Reading a nanobody interface on a bacterial SinR family protein

The nanobody covered a surface of a bacterial SinR family protein where the end of a helix turned into a strand, beside a loop and a second helix. This patch offered exposed backbone, nonpolar side chains and several charged residues. All structures and binding effects described here were predicted by computation, and none was measured.

Target sequence: MAVYVIGYDLDKPGQDYSSLIAEIKGLGSWWHCLDSTWIINTQLTATEVRDALKAKMDANDKLLVAAVGAPGAWSGFDKNCSDWLLKNLH

Starting nanobody sequence: QWQLVESGGGLVQAGGSLRLSCTASGFTDIILGMGWYRQTAGNEREWVAFILYSGRAFYADSVKGRFTISRDNAKNTVYLQMNSLKPEDTAVYYCAANSEEQRDLSWGQGTPVTVSS

A model of the two together, with the target as the first chain:
């Protein structure tokens, strides 16, 4: 299992990105408690995550997939969001 | 809460094949990721294969080239075709899935597979 932060910039506002969101959620356990930041816990490598998500993006879109872990710190989240981080972010 | 029901396990000789099935029922949203894990006594569950809603599939190194995962989205069913089976493939095989509303994987009860030499 590995934990990744996922960040992206989508070049064409107004396009339907629901398939990208479905792909992110489908990769494993997920966290989306910030508007533009996802964290996932998955069995896949960073390269496999990138390739899966890239397939749902346009050539001009930007994508980052990076492994993350402890130490971490956060503020302002509700219990559900905080509990996920405590469980998954080692 | 929805259920995952595995079938297709059994006893097979080394070099043989089995096809596992797992159907999700009782759900109210789209099943996104589906996969297979396996477990031997005294060990942690080992990931085997995973397939996204899009049909994009991923495999553990130990099964690449021998196992094929596929899905039927209309039936909410995932399949594992296991070819060229080895005694080390002997385990209880568990189906796992998540949905659009559930952030964590749900698990089936498991189907035992025994590969004799």
């Amino acid at each position: 299992m590995a934990v990744y932060v996922i960040g992206y910039d989508l070049d064409k506002p107004g396009q339907d990105y629901s398939s990208l969101i479905a792909e992110i959620k489908g990769l494993g356990s997920w966290w989306h408690c910030l508007d533009s930041t996802w964290i996932i816990n998955t069995q896949l490598t960073a390269t496999e995550v990138r390739d899966a998500l890239k397939a749902k993006m346009d050539a001009n879109d930007k994508l980052l997939v990076a492994a993350v872990g402890a130490p971490g710190a956060w503020s302002g989240f509700d219990k559900n969001c905080s509990d996920w981080l405590l469980k998954n972010l080692h | 809460q929805w259920q995952l029901v595995e079938s297709g396990g059994g006893l097979v000789q080394a070099g043989g094949s089995l096809r596992l099935s797992c159907t999700a029922s009782g759900f109210t949203d789209i099943i996104l990721g589906m996969g297979w894990y396996r477990q031997t006594a005294g060990n942690e569950r080992e990931w085997v294969a995973f397939i996204l809603y899009s049909g994009r599939a991923f495999y553990a190194d130990s099964v690449k080239g021998r196992f094929t995962i596929s899905r039927d989205n209309a039936k909410n069913t995932v399949y594992l075709q296991m070819n060229s089976l080895k005694p080390e493939d002997t385990a209880v095989y568990y189906c796992a899935a998540n949905s659009e509303e559930q952030r964590d994987l749900s698990w089936g009860q498991g189907t035992p597979v025994t590969v004799s030499s």

Residues are numbered sequentially along each chain, without an antibody numbering scheme. At the start, the binder's CDR1 lay against target A22 and K25 in the first helix, while CDR2 reached from that helix to the second, around target E48 and A52. CDR3 followed the turn at target G28 into the strand at S29 and W30, and framework residues met the target loop at Q43 and L44. Each variant was built on and compared with the best design so far, called the working design.

The S54Q variant was predicted to bind worse than the starting design. In CDR2, the small hydroxyl side chain of S54 had made a hydrogen bond to target E23. Glutamine lost that bond and only grazed target K56. It can also donate hydrogen bonds, but its extra length probably put the donor out of position. Serine was kept.

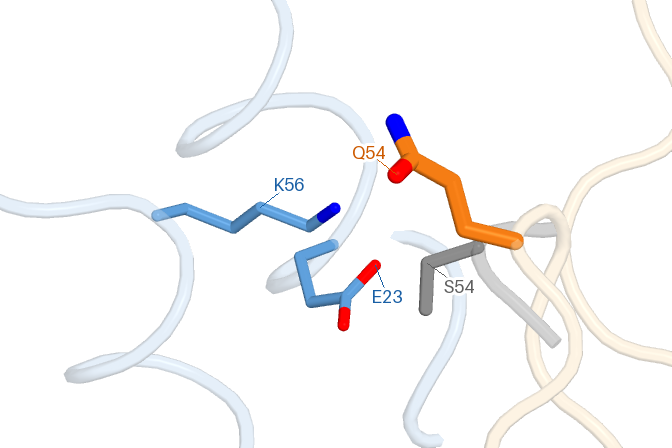
Binder substitution S54Q near target E23 and K56, with the old side chain in gray, the new one in orange and target residues in blue. The close-ups each come from a single predicted structure, whose polar contacts are dashed; the text follows the consensus of the predictions, so the two can differ.

Bearing S54D+F58I, the binder was expected to bind far less strongly. No reliable bound arrangement emerged, so the new contacts were unknown. Aspartate would have brought a negative charge toward target E23, and isoleucine removed the CDR2 ring that had rested on target L44 and E48. Either could have caused the loss, and neither was kept.

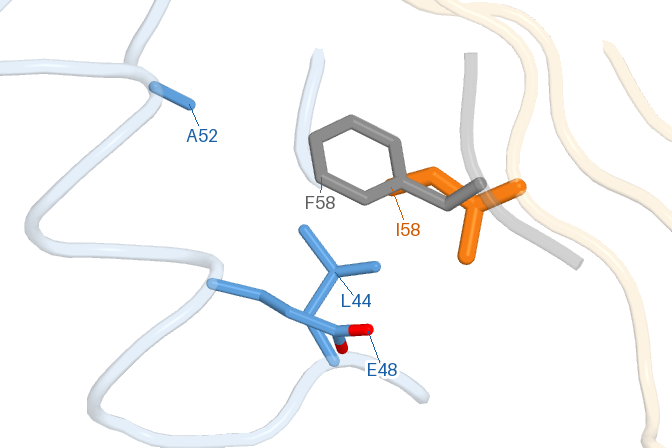
Binder substitution F58I with target L44, E48 and A52.

For L52W+F58I, predicted binding was greatly diminished, and the pair was discarded. Binder L52 in CDR2 had nestled against target E23, G26 and L27, where the glycine allowed a close approach to the helix. Tryptophan may have been too bulky there, but the complex could not be modelled reliably, and F58I was also present.

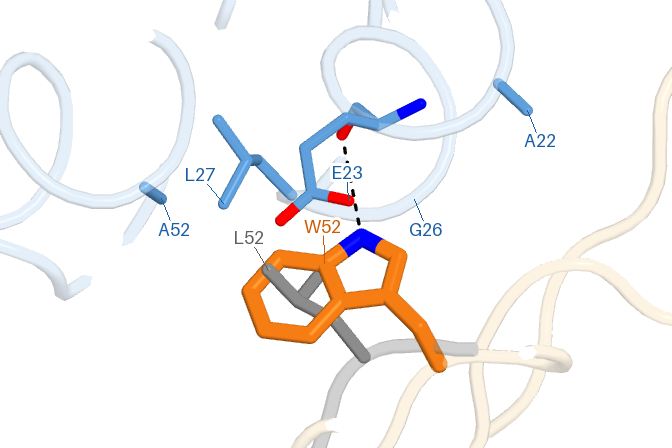
Binder substitution L52W with target E23, G26, L27 and nearby residues.

Following S99T+R103P, both in CDR3, the modelled complex showed essentially unchanged binding. S99 had made no lasting contact, and threonine merely brushed target W30. R103 had lain against target W30 and W84. Proline gave up W84, retained the packing and backbone hydrogen bond with W30, and bonded through its backbone to target S29. Binder D104 gained a salt bridge to target K87, while binder N98 shifted a hydrogen bond from target K25 to G26. These exchanges apparently balanced, and the starting design stayed.

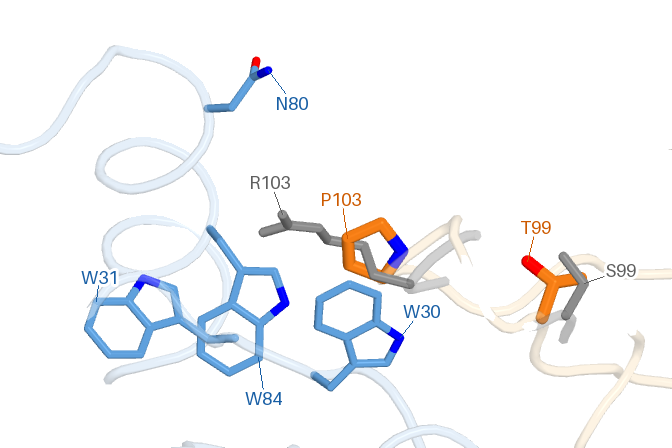
Binder substitutions S99T+R103P with target W30, W31, N80 and W84.

Much weaker binding was computed for L52I+N98D, which yielded no dependable complex and was dropped. N98 in CDR3 had formed hydrogen bonds to the backbone of target K25 and G28. The end of a helix exposes carbonyl oxygens, to which a charged aspartate side chain cannot donate. Isoleucine, which branches closer to the backbone than leucine, may also have fitted poorly at binder position 52.

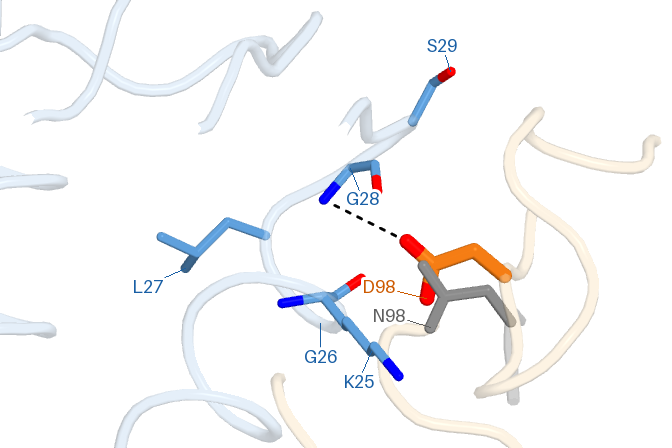
Binder substitution N98D with target K25 through S29.

The predicted effect of N98R+R103P on binding was favorable. Arginine at binder position 98 bonded to the backbone of target G26 and G28, in place of K25 and G28, and lay against G28. Its positive charge and multiple donors plausibly suited the helix end. Binder P103 lost the old contact with target W84 but rested on S29 and W30, with a backbone hydrogen bond to S29. Elsewhere, binder F58 reached target L27, while binder Y37 and F50 lost their contacts. The earlier neutral result with proline pointed toward N98R, although that substitution was not tested alone. The pair entered the working design.

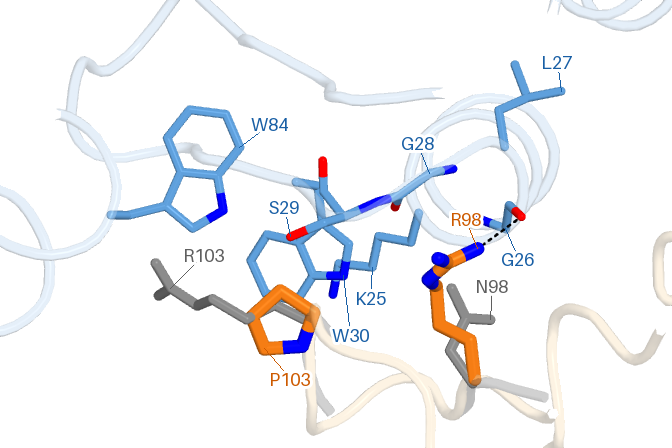
Binder substitutions N98R+R103P with target K25 through W30 and W84.

The Q102E variant was compared with this new working design, and its predicted binding was judged about equivalent. Both glutamine and glutamate at this CDR3 position only skimmed target W30, so the added charge probably had little to act on. Binder E100 gained a backbone hydrogen bond to target K25 without evident benefit. Glutamine remained.

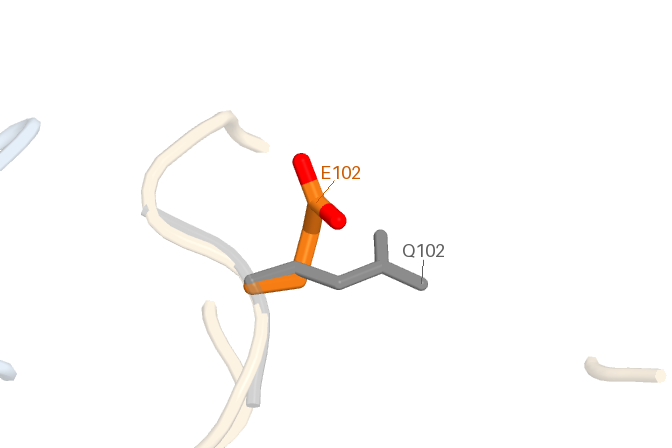
Binder substitution Q102E, with no target residue close enough to be drawn.

With L32G, the binder was predicted to hold the target far less strongly. Leucine in CDR1 had covered target A22 and K25, whereas glycine made only glancing contact with A22 and G26. Binder E100 and F50 picked up contacts on the same helix, and binder F58 lost target L27. Removing the side chain probably left a gap in the nonpolar packing and may have loosened the loop. Glycine was rejected.

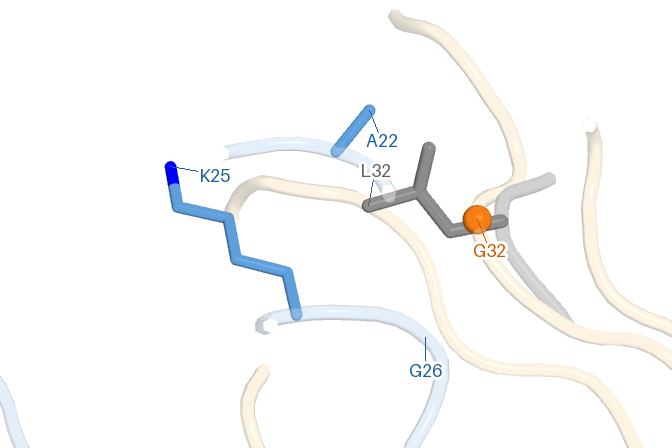
Binder substitution L32G with target A22, K25 and G26.

In the P103I variant, computed binding was roughly preserved. Isoleucine still leaned on target W30 but lost proline's contacts with S29. Meanwhile, binder R98 gained a hydrogen bond to the backbone of target K25, and the backbone of binder Q102 gained one to target W30. The proline ring therefore seemed dispensable, but without an improvement P103 stayed.

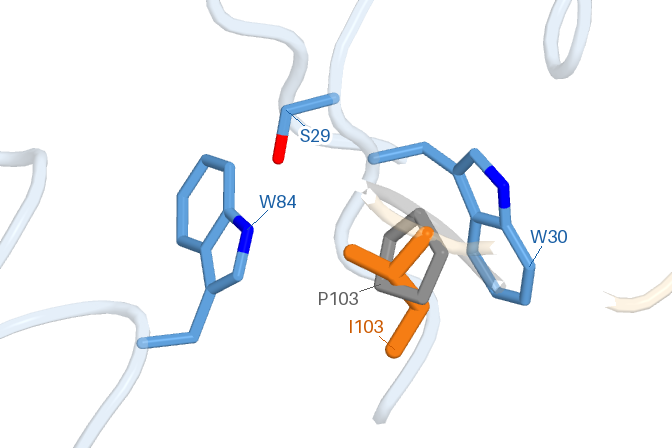
Binder substitution P103I with target S29, W30 and W84.

Following L52K+F58Q, the complex showed severely impaired binding in the prediction. Both original CDR2 side chains had touched target L27, and F58 had also covered target L44 and E48. Burying charged or polar groups against leucines costs hydration and offers little in return. This was a plausible explanation, though no trustworthy structure was available to check it. The pair was set aside.

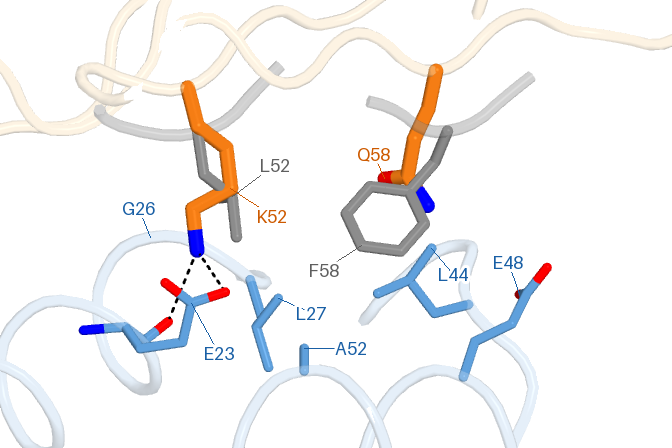
Binder substitutions L52K+F58Q with target E23, G26, L27, L44, E48 and A52.

Weaker binding was computed for F58Y. Tyrosine retained the contacts with target L44 and E48 but lost L27, and binder R56 came away from target D51. Since the only chemical addition was a hydroxyl, the ring may have shifted to give that group room or access to water. Phenylalanine was retained.

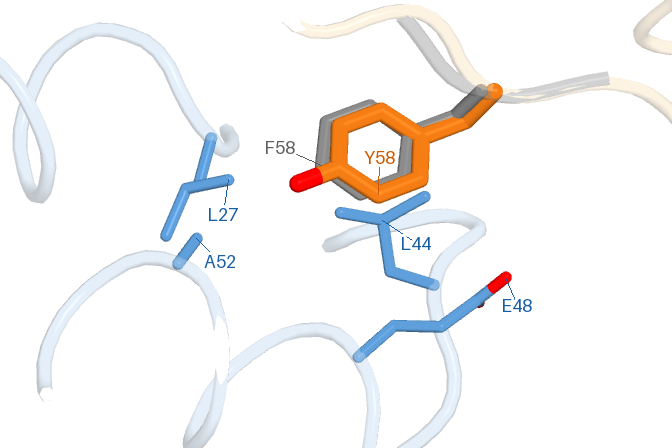
Binder substitution F58Y with target L27, L44, E48 and A52.

The modelled effect of F58M+E101W on binding was detrimental. Methionine reached target L27 and L44 but not E48, and binder R56 again lost target D51. In CDR3, E101 had lacked a stable contact, and tryptophan only grazed target K25 and W30. A flexible chain may have been a poor replacement for the flat ring at position 58, but the two effects could not be separated. Neither substitution was carried forward.

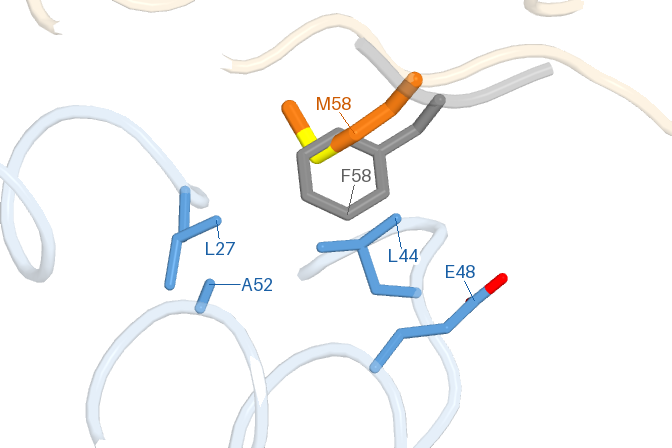
Binder substitution F58M with target L27, L44, E48 and A52.

Against the working design, predicted binding of L52N+R56Y was judged far worse, and the binder could not be placed with confidence. Asparagine put a polar amide where leucine had fitted against the first target helix. Tyrosine replaced the flexible CDR2 arginine that had lain along target D51 and A52. This variant was dropped like the others that replaced binder L52, although each of those had also carried a second substitution.

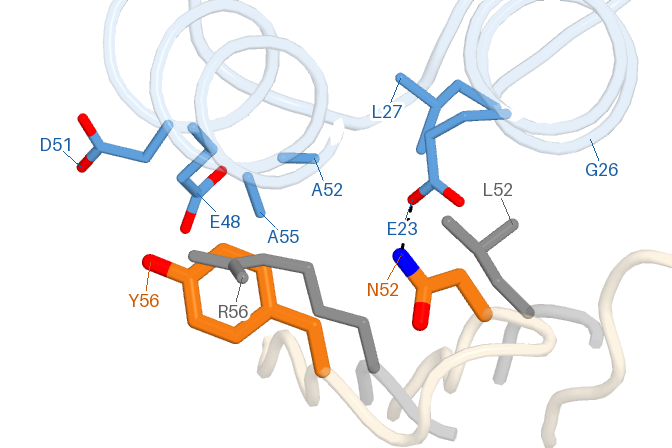
Binder substitutions L52N+R56Y with target E23, G26, L27, D51, A52 and nearby residues.

Bearing R56T+R98N, the binder was expected to bind less strongly. The short threonine made no persistent contact in place of arginine's with target D51 and A52. Asparagine at position 98 returned to the backbone of target K25 and G28. Binder Y37 and F50 recovered their starting contacts, and binder F58 lost target L27, suggesting that position 98 influenced how the whole nanobody sat. Both arginines were kept.

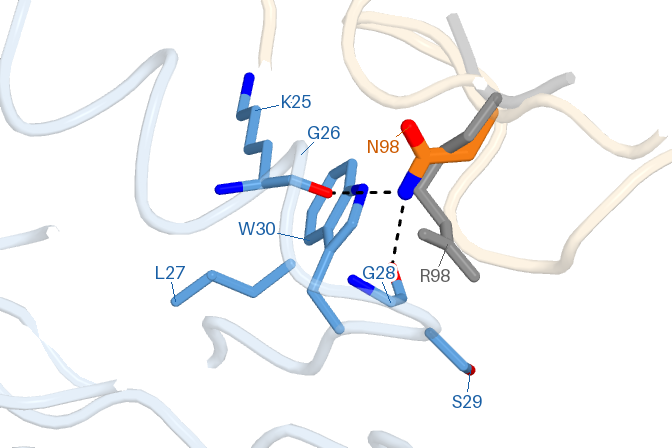
Binder substitution R98N with target K25 through W30.

For R56M alone, predicted binding was diminished. Methionine touched target A52 but not D51, while binder F58 lost target L27 and binder F50 gained G26. Length and nonpolar surface were apparently insufficient. Arginine's positive charge may have suited this acidic neighborhood, although no salt bridge was seen. R56 stayed.

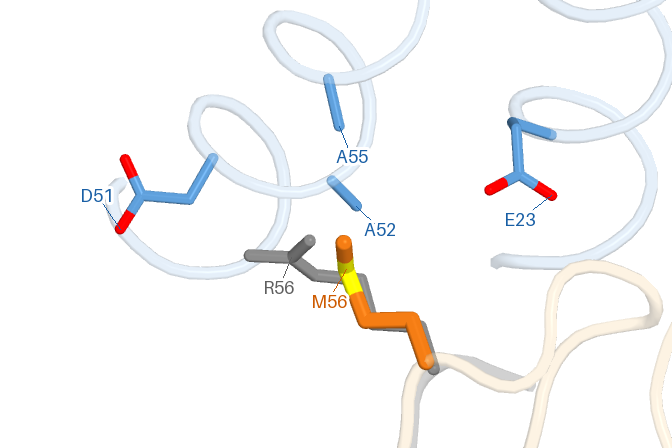
Binder substitution R56M with target E23, D51, A52 and A55.

Following R98L+P103W, the modelled complex showed impaired binding. Leucine lay against target G26 and G28 but could not make arginine's hydrogen bonds to their backbone. Tryptophan spread much farther than proline, across target W30, C33, N80, C81 and W84, with backbone hydrogen bonds to S29 and W30. The broader contact brought no net gain, perhaps because leucine covered polar backbone without satisfying it. The working design was unchanged.

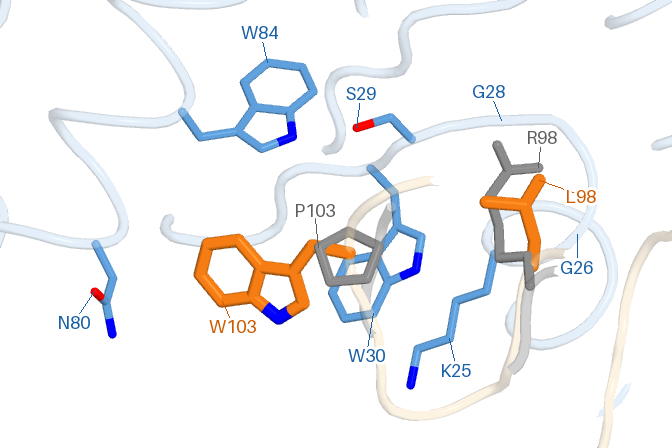
Binder substitutions R98L+P103W with target G26, G28, S29, W30, W84 and nearby residues.

Tighter binding was computed for L32V. Valine preserved leucine's contacts with target A22 and K25 and added G26. Binder E100 gained a backbone hydrogen bond to target K25, while binder R56 lost target D51, so that contact was evidently not essential. Taken with the glycine result, this suggested that a compact nonpolar group let CDR1 settle against the helix while still filling the space. V32 joined the working design.

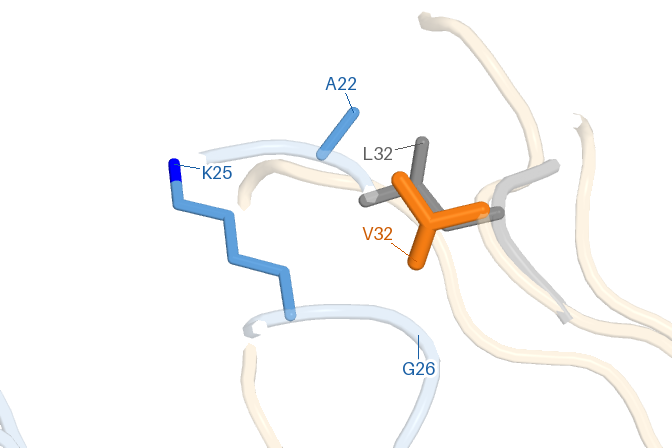
Binder substitution L32V with target A22, K25 and G26.

The expected effect of V32H+P103V on binding was detrimental. Histidine kept target A22 and K25 but lost G26, whereas valine at position 103 touched target S29 and W30 much as proline had. Binder R98 exchanged its hydrogen bond to target G26 for simple packing, and binder E100 traded its backbone bond to target K25 for a salt bridge. Since isoleucine had been tolerated at position 103, the larger, more polar histidine was the likelier cause, though it was not isolated. Neither substitution was kept.

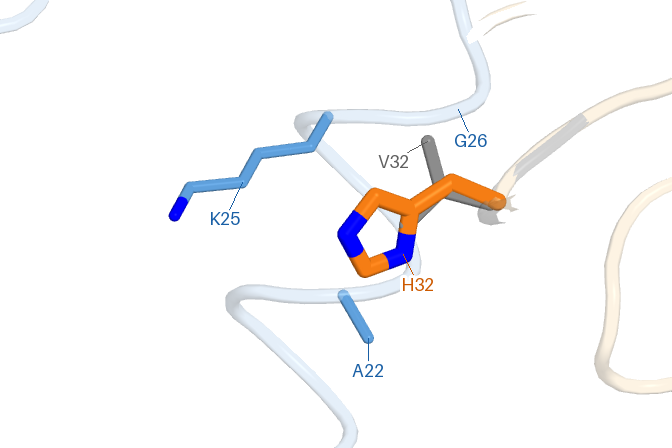
Binder substitution V32H with target A22, K25 and G26.

The best design overall carried L32V+N98R+R103P. It was predicted to bind far better than the starting nanobody, and its interface was modelled with confidence.

Final nanobody sequence: QWQLVESGGGLVQAGGSLRLSCTASGFTDIIVGMGWYRQTAGNEREWVAFILYSGRAFYADSVKGRFTISRDNAKNTVYLQMNSLKPEDTAVYYCAARSEEQPDLSWGQGTPVTVSS

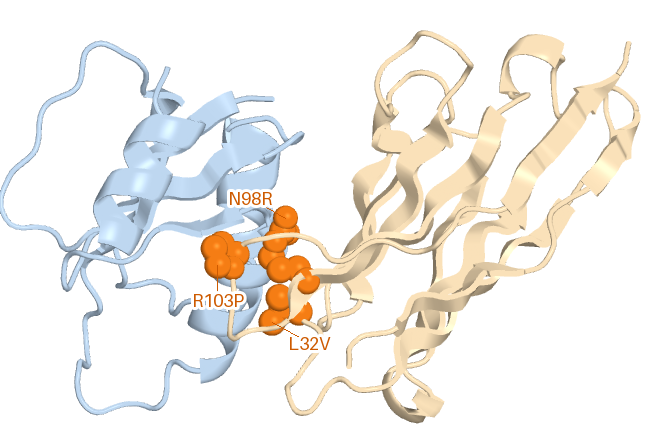
The whole final complex, with the target in pale blue, the binder in pale orange and the side chains changed by L32V+N98R+R103P as orange spheres.

The predictions favored a binder that fitted closely around the end of the target helix from A22 to L27. At binder position 32 they preferred compact, nonpolar valine, and at position 98 the best designs had arginine donating hydrogen bonds to the backbone of target G26 and G28. In CDR2 they favored keeping L52 against target E23, G26 and L27, S54 bonded to target E23, R56 over target A52, and F58 across target L27, L44 and E48. Binder W47 on target Q43 and L44, and the backbone of binder E100 on target K25, also contributed contacts but were never varied. Binder position 103 was more forgiving, accepting proline or isoleucine against target W30.

The predictions argued against removing the side chain at binder position 32, lengthening S54 to glutamine, adding a hydroxyl to F58 or replacing R56 with methionine. Less certainly, because the substitutions came in pairs, they also disfavored replacing L52 or putting an acidic or purely nonpolar residue at position 98. On this surface, predicted binding seemed to depend more on snug packing and well-placed hydrogen bond donors than on how much of the target a side chain touched.